Designing a minibinder against a bacterial acetyltransferase

A phenylalanine on a hydrophobic helix near the end of the target chain marked the binding site on this bacterial acetyltransferase. The starting design, a 91-residue minibinder, closed around its ring. All structures and outcomes described here were computed, not measured.

Target sequence: MYEFNHSHPSEVEKRESLIKEMFATVGENAWVEPPVYFSYGSNIHIGRNFYANFNLTIVDDYTVTIGDNVLIAPNVTLSVTGHPVHHELRKNGEMYSFPITIGNNVWIGSHVVINPGVTIGDNSVIGAGSVVIKDIPPNVVLLAFLAGLFAK

Starting binder: RRFTPEELERLKKAVFKEIERRVELSGNPNVFISEDGNKFMHSPEEMMKVAEKVIEAVGKREIPKLSPEEMRAFFGLHKLIERYADEIMAQ

In silico complex, binder last:
């Protein structure tokens, strides 16, 4: 992580090699713009043709699975972990972790936050600035488009 | 109600003309600019093929089978197709 985030943009082969070392698995043609931040990296599984812009943050205290052909815009956060936030001192340090699963051919807009336990279905677009707390079914854009036209 | 064959042809013609315009707007013959300003690396021919496939499926009330590349093109097309479809249905 540190070496990757301090690499020169011209060091393409070094960055490609470090990407393969930082994550548990990563498919071919992956590219990440630094900086990137994660808890472990060893709980992150990524498919082929992954692209992430800068400031991707992954709290991977549990499993994060990302499919093929995923595009991530700047400043996105994937967090498998949450705390009871409701005010009081958290003396017991209560935390919960649930996996995040991102399908194939998903486009995640800038400043998106994906919460613990969320599954993003294949062929989905997540609008910039969204806080995702529920699963997103596959093919949402196509099906919404067709439903809108069929209802006329 | 369903689109008539004449309405589908009008929709296709309007969408094809708009695809040409949005590729011209980019200044690059292999780049399409969507309604929300995003750039897509597709020629007008590629975008038109996907648009035609989608419009035909709409006329049949079927779900088109799109490859991953066709789905990316669709992400750039769906809003403009819907807009022209709405205009045609409103007469």
């Amino acid at each position: 992580m540190y070496e990757f985030n301090h690499s020169h943009p011209s060091e393409v082969e070094k960055r490609e090699s470090l990407i393969k070392e930082m994550f548990a698995t990563v498919g071919e043609n992956a590219w990440v713009e630094p900086p990137v931040y994660f808890s472990y990296g060893s709980n992150i599984h990524i498919g082929r043709n992954f692209y992430a812009n800068f400031n991707l943050t992954i709290v991977d205290d549990y499993t994060v699975t990302i499919g093929d052909n995923v595009l991530i815009a700047p400043n996105v956060t994937l967090s498998v972990t949450g705390h009871p936030v409701h005010h009081e001192l958290r003396k017991n340090g209560e935390m919960y972790s649930f996996p995040i699963t991102i399908g194939n051919n998903v486009w995640i807009g800038s400043h998106v936050v994906i919460n613990p336990g969320v599954t993003i279905g294949d062929n989905s677009v997540i609008g910039a600035g969204s806080v995702v707390i529920k699963d997103i079914p596959p093919n949402v854009v196509l099906l919404a488009f067709l439903a809108g036209l069929f209802a006329k | 109600r369903r689109f008539t064959p004449e309405e589908l042809e009008r929709l296709k013609k309007a969408v094809f003309k708009e695809i040409e315009r949005r590729v011209e707007l980019s200044g690059n013959p292999n780049v399409f600019i969507s309604e929300d300003g995003n750039k897509f690396m597709h020629s007008p021919e590629e975008m038109m093929k996907v648009a035609e496939k989608v419009i035909e499926a709409v006329g049949k009330r079927e779900i088109p089978k799109l490859s991953p590349e066709e789905m990316r093109a669709f992400f750039g097309l769906h809003k403009l197709i819907e807009r022209y479809a709405d205009e045609i249905m409103a007469q």

That residue, target Phe145, lay against binder Val54 and Val58 from helix 2 and Phe74, His78, Ile81 and Glu82 from helix 3. Elsewhere, the binder's second strand met target Trp107. Each round made substitutions in the baseline, the best binder so far.

Round 1 tried V54L in helix 2, and computed binding stayed about level, so valine was retained. The longer leucine only grazed target Phe145 and Leu142, whereas valine had rested against Phe145. Binder Leu66 also replaced Pro64 against target Leu142.

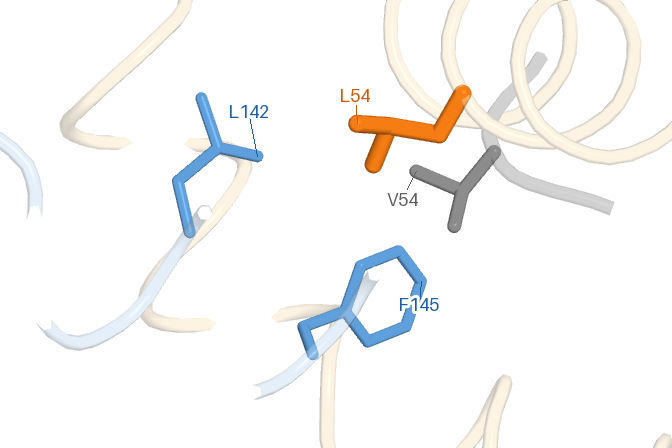
V54L is shown near target Leu142 and Phe145, with the old side chain gray, the new one orange and target residues blue. In every panel, a dashed line is a polar contact in that particular model; the text follows the consensus of the predictions, so the two can differ.

Round 2 combined F40E, P68I, H78R and I81S, and the modelled interaction got far weaker. The binder could not be placed reliably. Its Phe40 had met target Trp107, while His78 and Ile81 had covered target Phe145. Charged or small polar replacements probably suited these aromatic surfaces poorly, though no substitution was isolated.

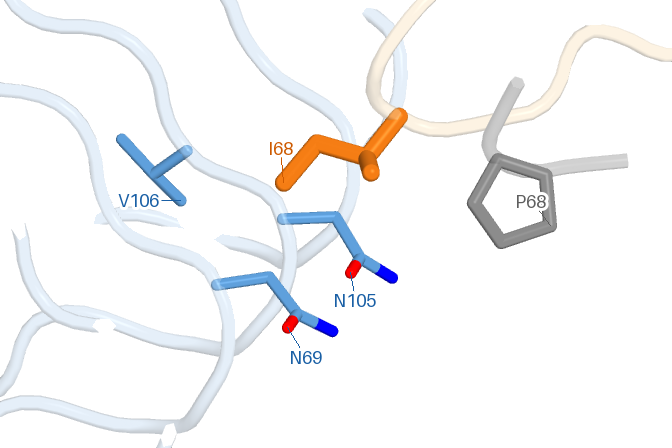
P68I is shown with target Asn69, Asn105 and Val106.

In round 3, F74I in helix 3 was predicted to be severely damaging. The ring had spanned target Val141, Leu142 and Phe145, and no dependable binding arrangement emerged without it. Isoleucine is also hydrophobic, so size and flat shape apparently mattered here.

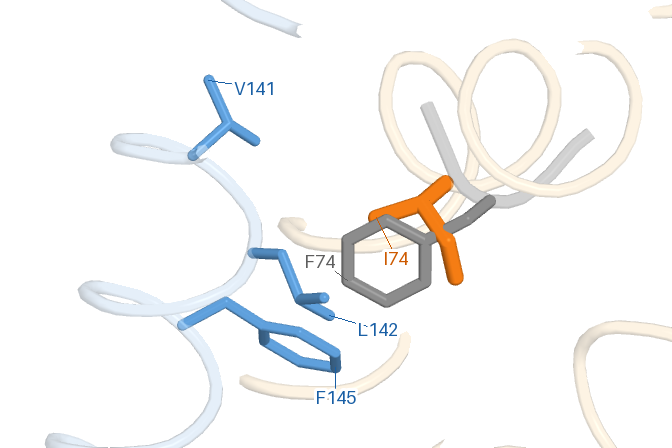
F74I is shown with target Val141, Leu142 and Phe145.

Round 4 paired E18D with R72F, and predicted affinity rose. In helix 3, Arg72 had hydrogen-bonded to the backbone of target Asn69; phenylalanine instead nestled against target Leu71, Asn105 and Trp107. Binder Phe75 also gained contact with target Ser124. Covering nonpolar surface was a plausible explanation, since position 18 in helix 1 made no lasting contact, but the substitutions were not separated. Both entered the baseline.

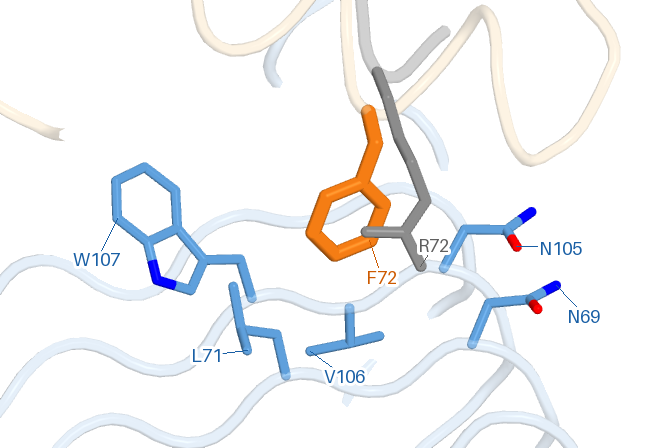
R72F is shown with target Asn69, Leu71, Asn105 and Trp107.

With E20R, F40H, E46F and F75M in round 5, computed binding went down sharply. His40 merely brushed target Trp107, while Met75 reached that tryptophan but lost target Ser124. Positions 20 and 46 made no persistent contact, suggesting that the cost came from losing one or both phenyl rings.

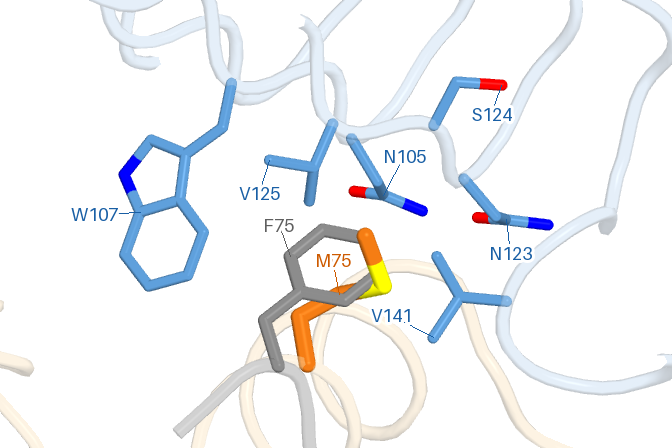
F75M is shown with target Trp107, Asn123, Ser124, Val125 and Val141.

Round 6 introduced P44A and F75L, and the modelled interface deteriorated greatly. From helix 3, Phe75 had bridged target Asn123, Ser124, Val125 and Val141; leucine kept only Val141. Binder Phe40 also left target Trp107. With position 44 outside the interface, the likelier cause was leucine's shorter reach.

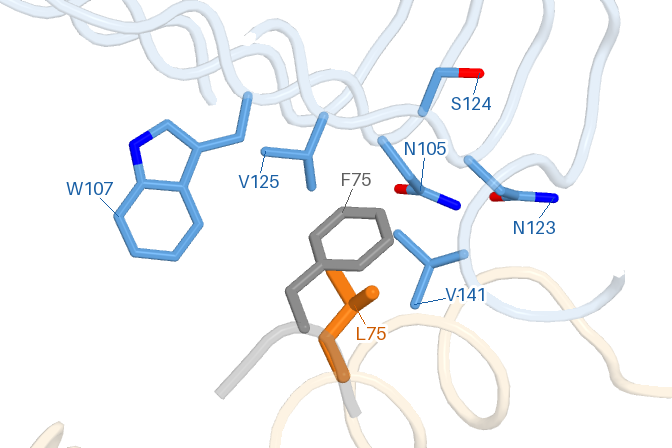
F75L is shown with target Asn123, Ser124, Val125 and Val141.

Round 7 made the loop substitutions R1W and R61G, and predicted affinity fell. Trp1 lay against target Leu149 and Phe150, but the backbone hydrogen bond to target Lys152 disappeared. Gly61 lost arginine's packing and hydrogen bond with target Phe150. Binder Val58 and Met89 also parted from target Phe145 and Lys152, respectively. The new ring apparently could not compensate.

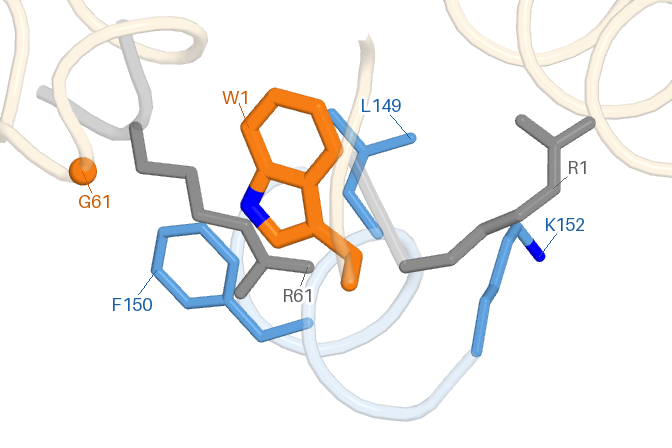
R1W and R61G are shown with target Leu149, Phe150 and Lys152.

F75P, in round 8, made the modelled interaction much weaker. No trustworthy placement was found. Proline removed the ring linking the target's strand and helix and, lacking a backbone amide hydrogen, may also have distorted binder helix 3.

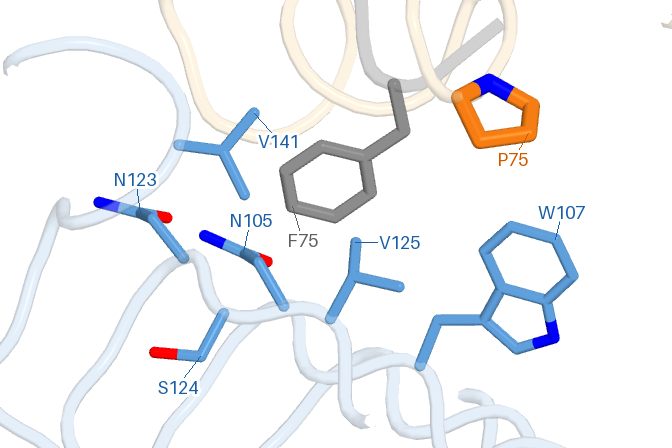
F75P is overlaid on the earlier design's pose near target Asn123, Val125 and Val141.

Round 9 brought F40A, E82L, A85L and D86N, which together were predicted to be highly damaging. The binder's position became uncertain. Ala40 lacked the ring that had met target Trp107, and neutral Asn86 could not preserve the salt bridge to target Lys152. Either loss could have contributed, as could the new leucines in helix 3.

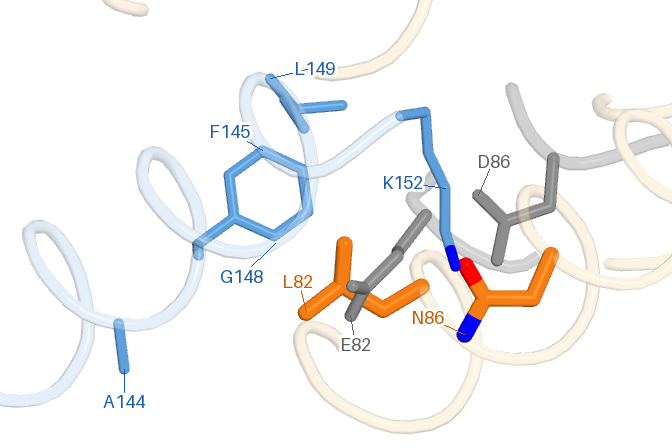
E82L and D86N are shown with target Phe145, Leu149 and Lys152.

Round 10 tested P68A in helix 3, and the modelled interface improved, making this the baseline. Proline had pressed against target Asn105, whereas alanine only skimmed target Asn69 and Asn105. These lighter contacts did not explain the gain; alanine may simply have suited the helix better.

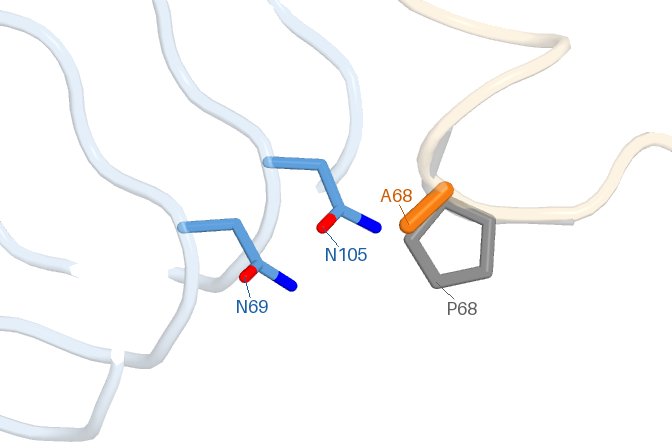
P68A is shown with target Asn69 and Asn105.

After E62P and P64S in round 11, predicted affinity fell steeply. The complex could no longer be modelled with confidence. Glu62 had scarcely reached the target, but Pro64 had covered target Leu142 and Leu146. Polar serine may have matched those leucines poorly, or relocating the proline may have reshaped the loop.

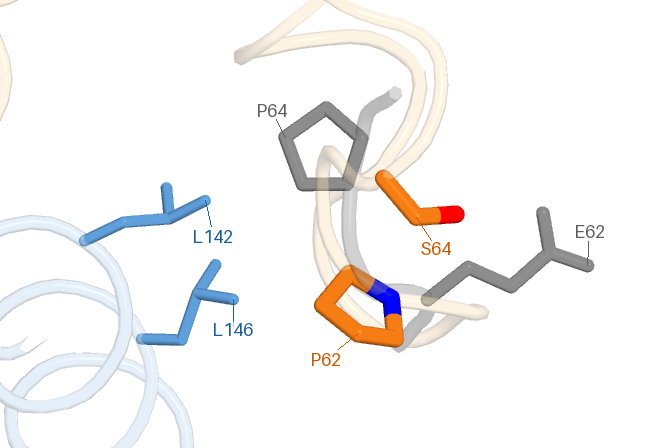
P64S and E62P are overlaid on the earlier design's pose near target Leu142 and Leu146.

Round 12 combined R1S, F40Y, V58T and H78E, and computed binding dropped a long way. No reliable arrangement remained to inspect. Binder Val58 and His78 had both bordered target Phe145, so adding a hydroxyl and a negative charge there was a possible cause, inseparable from the other substitutions.

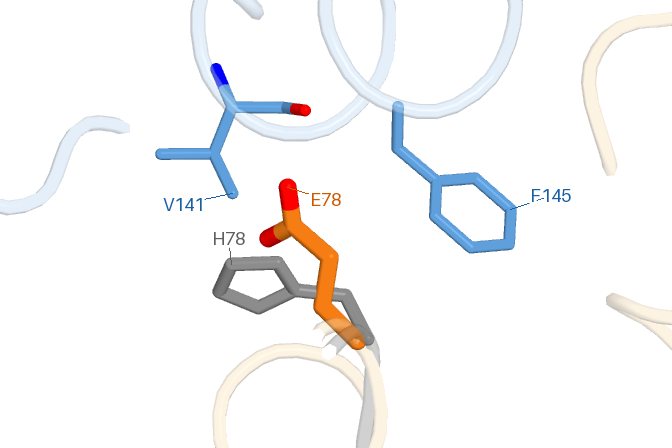
H78E is overlaid on the earlier design's pose near target Val141 and Phe145.

In round 13, S34D, P44A, E46M and M48K made the modelled interaction stronger, and all were carried forward. Position 34 in strand 1 and the others in helix 2 had no stable target contact before or after, so contacts left this result unexplained.

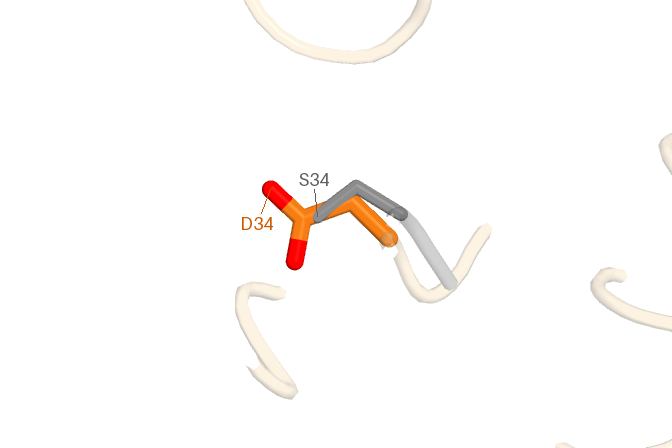
S34D is shown with no target residue close enough to draw.

Round 14 paired N38L with E62Q, and the modelled interface deteriorated markedly. In strand 2, Leu38 still met target Trp107, and loop residue Gln62 still grazed target Leu146 and Phe150. Binder Phe75 lost a contact it had by then formed with target Trp107, though this hardly accounted for so large a decline.

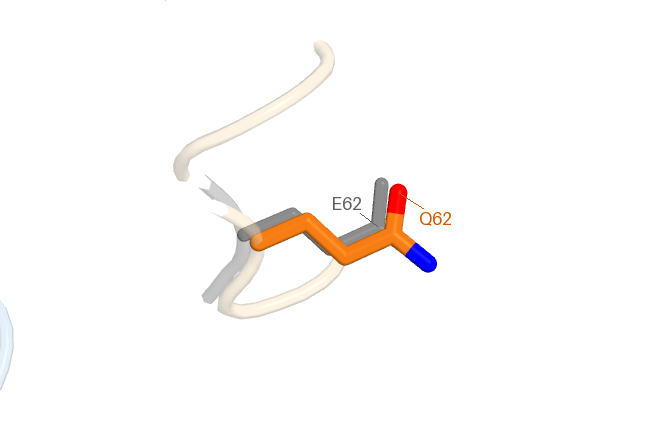
E62Q is shown with no target residue near enough to include.

Round 15 returned to V54L, and computed binding went up, so leucine joined the baseline. This time it sat against target Phe145 instead of grazing it. Binder Leu66 again replaced Pro64 at target Leu142, while Phe72 lost target Trp107 and Phe75 lost target Ser124. The substitutions accepted since round 1 may have let the larger side chain fit better.

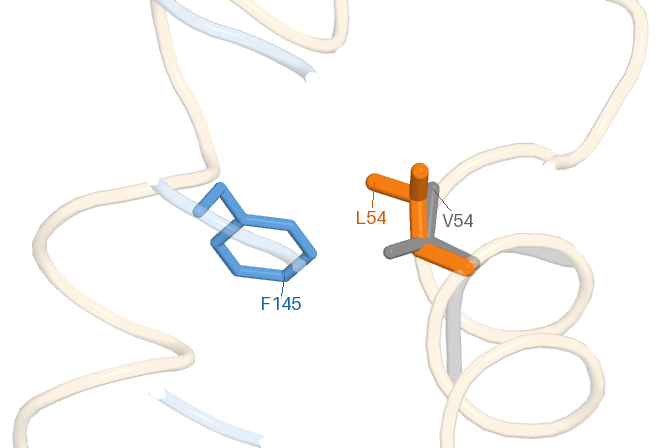
V54L is shown with target Phe145.

In round 16, F40L in strand 2 was predicted to be damaging. Leucine still contacted target Trp107, and binder Phe72 and Phe75 even regained target Trp107 and Ser124, respectively. Contacts alone did not explain the decline, but a flat ring may have complemented tryptophan better than a branched chain.

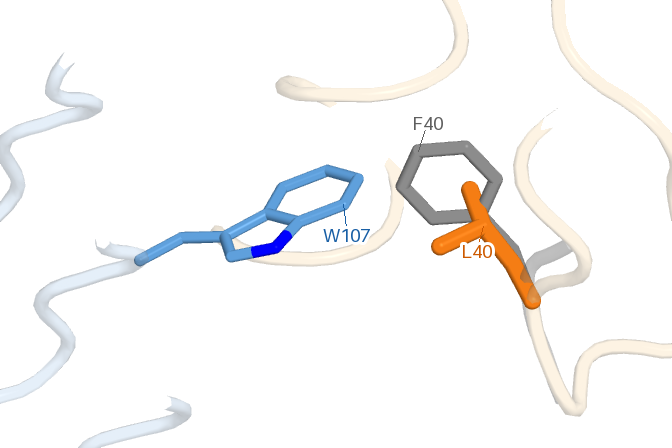
F40L is shown with target Trp107.

Round 17 placed M71L in helix 3, and the modelled interaction got weaker. The leucine kept methionine's contact with target Asn123 and added target Asn105, but binder Leu66 came away from target Leu142. Flexible, unbranched methionine may have accommodated the neighboring packing more easily.

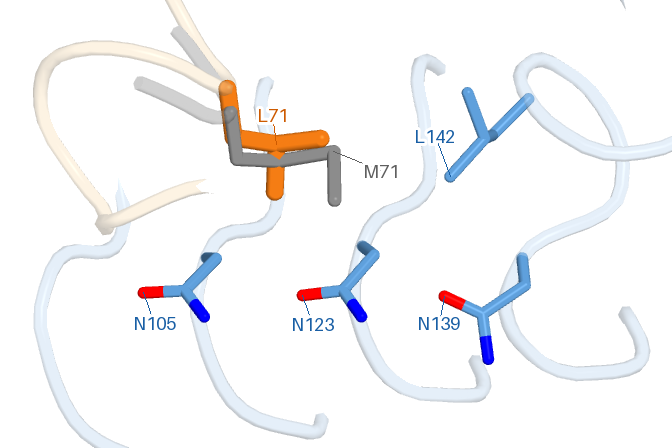
M71L is shown with target Asn105, Asn123, Asn139 and Leu142.

The best design came from round 15 and carried E18D, S34D, P44A, E46M, M48K, V54L, P68A and R72F. Its interface was modelled confidently, and its predicted binding was far stronger than the starting design's.

Final binder: RRFTPEELERLKKAVFKDIERRVELSGNPNVFIDEDGNKFMHSAEMMKKVAEKLIEAVGKREIPKLSAEEMFAFFGLHKLIERYADEIMAQ

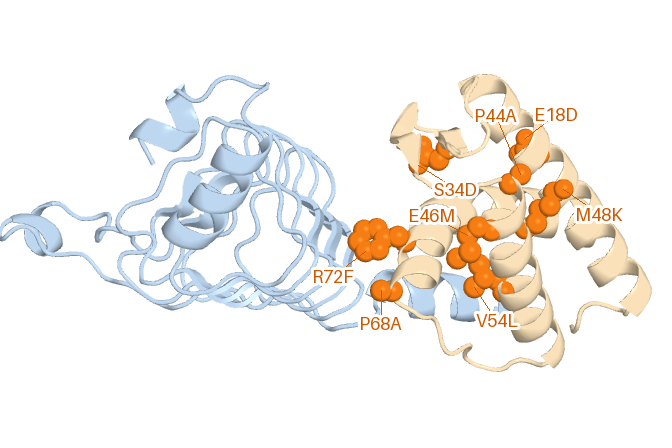
The whole final complex is shown with the target pale blue, the binder pale orange and side chains that differ from the start as orange spheres.

Overall, the predictions favored phenylalanines at the heart of the binder's interface: Phe74 against target Val141, Leu142 and Phe145; Phe75 across target Trp107, Asn123 and Val125; and Phe40 on target Trp107. Binder Phe72, beside target Leu71 and Asn105, was favored in combination with E18D. Around these rings, the predictions preferred alanine to proline at binder position 68, methionine to leucine at 71 and, in the later background only, leucine to valine at 54.

On the less direct evidence of combined substitutions, the predictions also favored keeping binder Val58, Pro64, His78 and Ile81 along the target's hydrophobic helix, with Arg1, Arg61 and Asp86 supplying polar links to target Phe150 and Lys152. The changes to avoid were proline at binder position 75, added charge or polarity around target Phe145, and aliphatic replacements for the interface rings, even hydrophobic ones.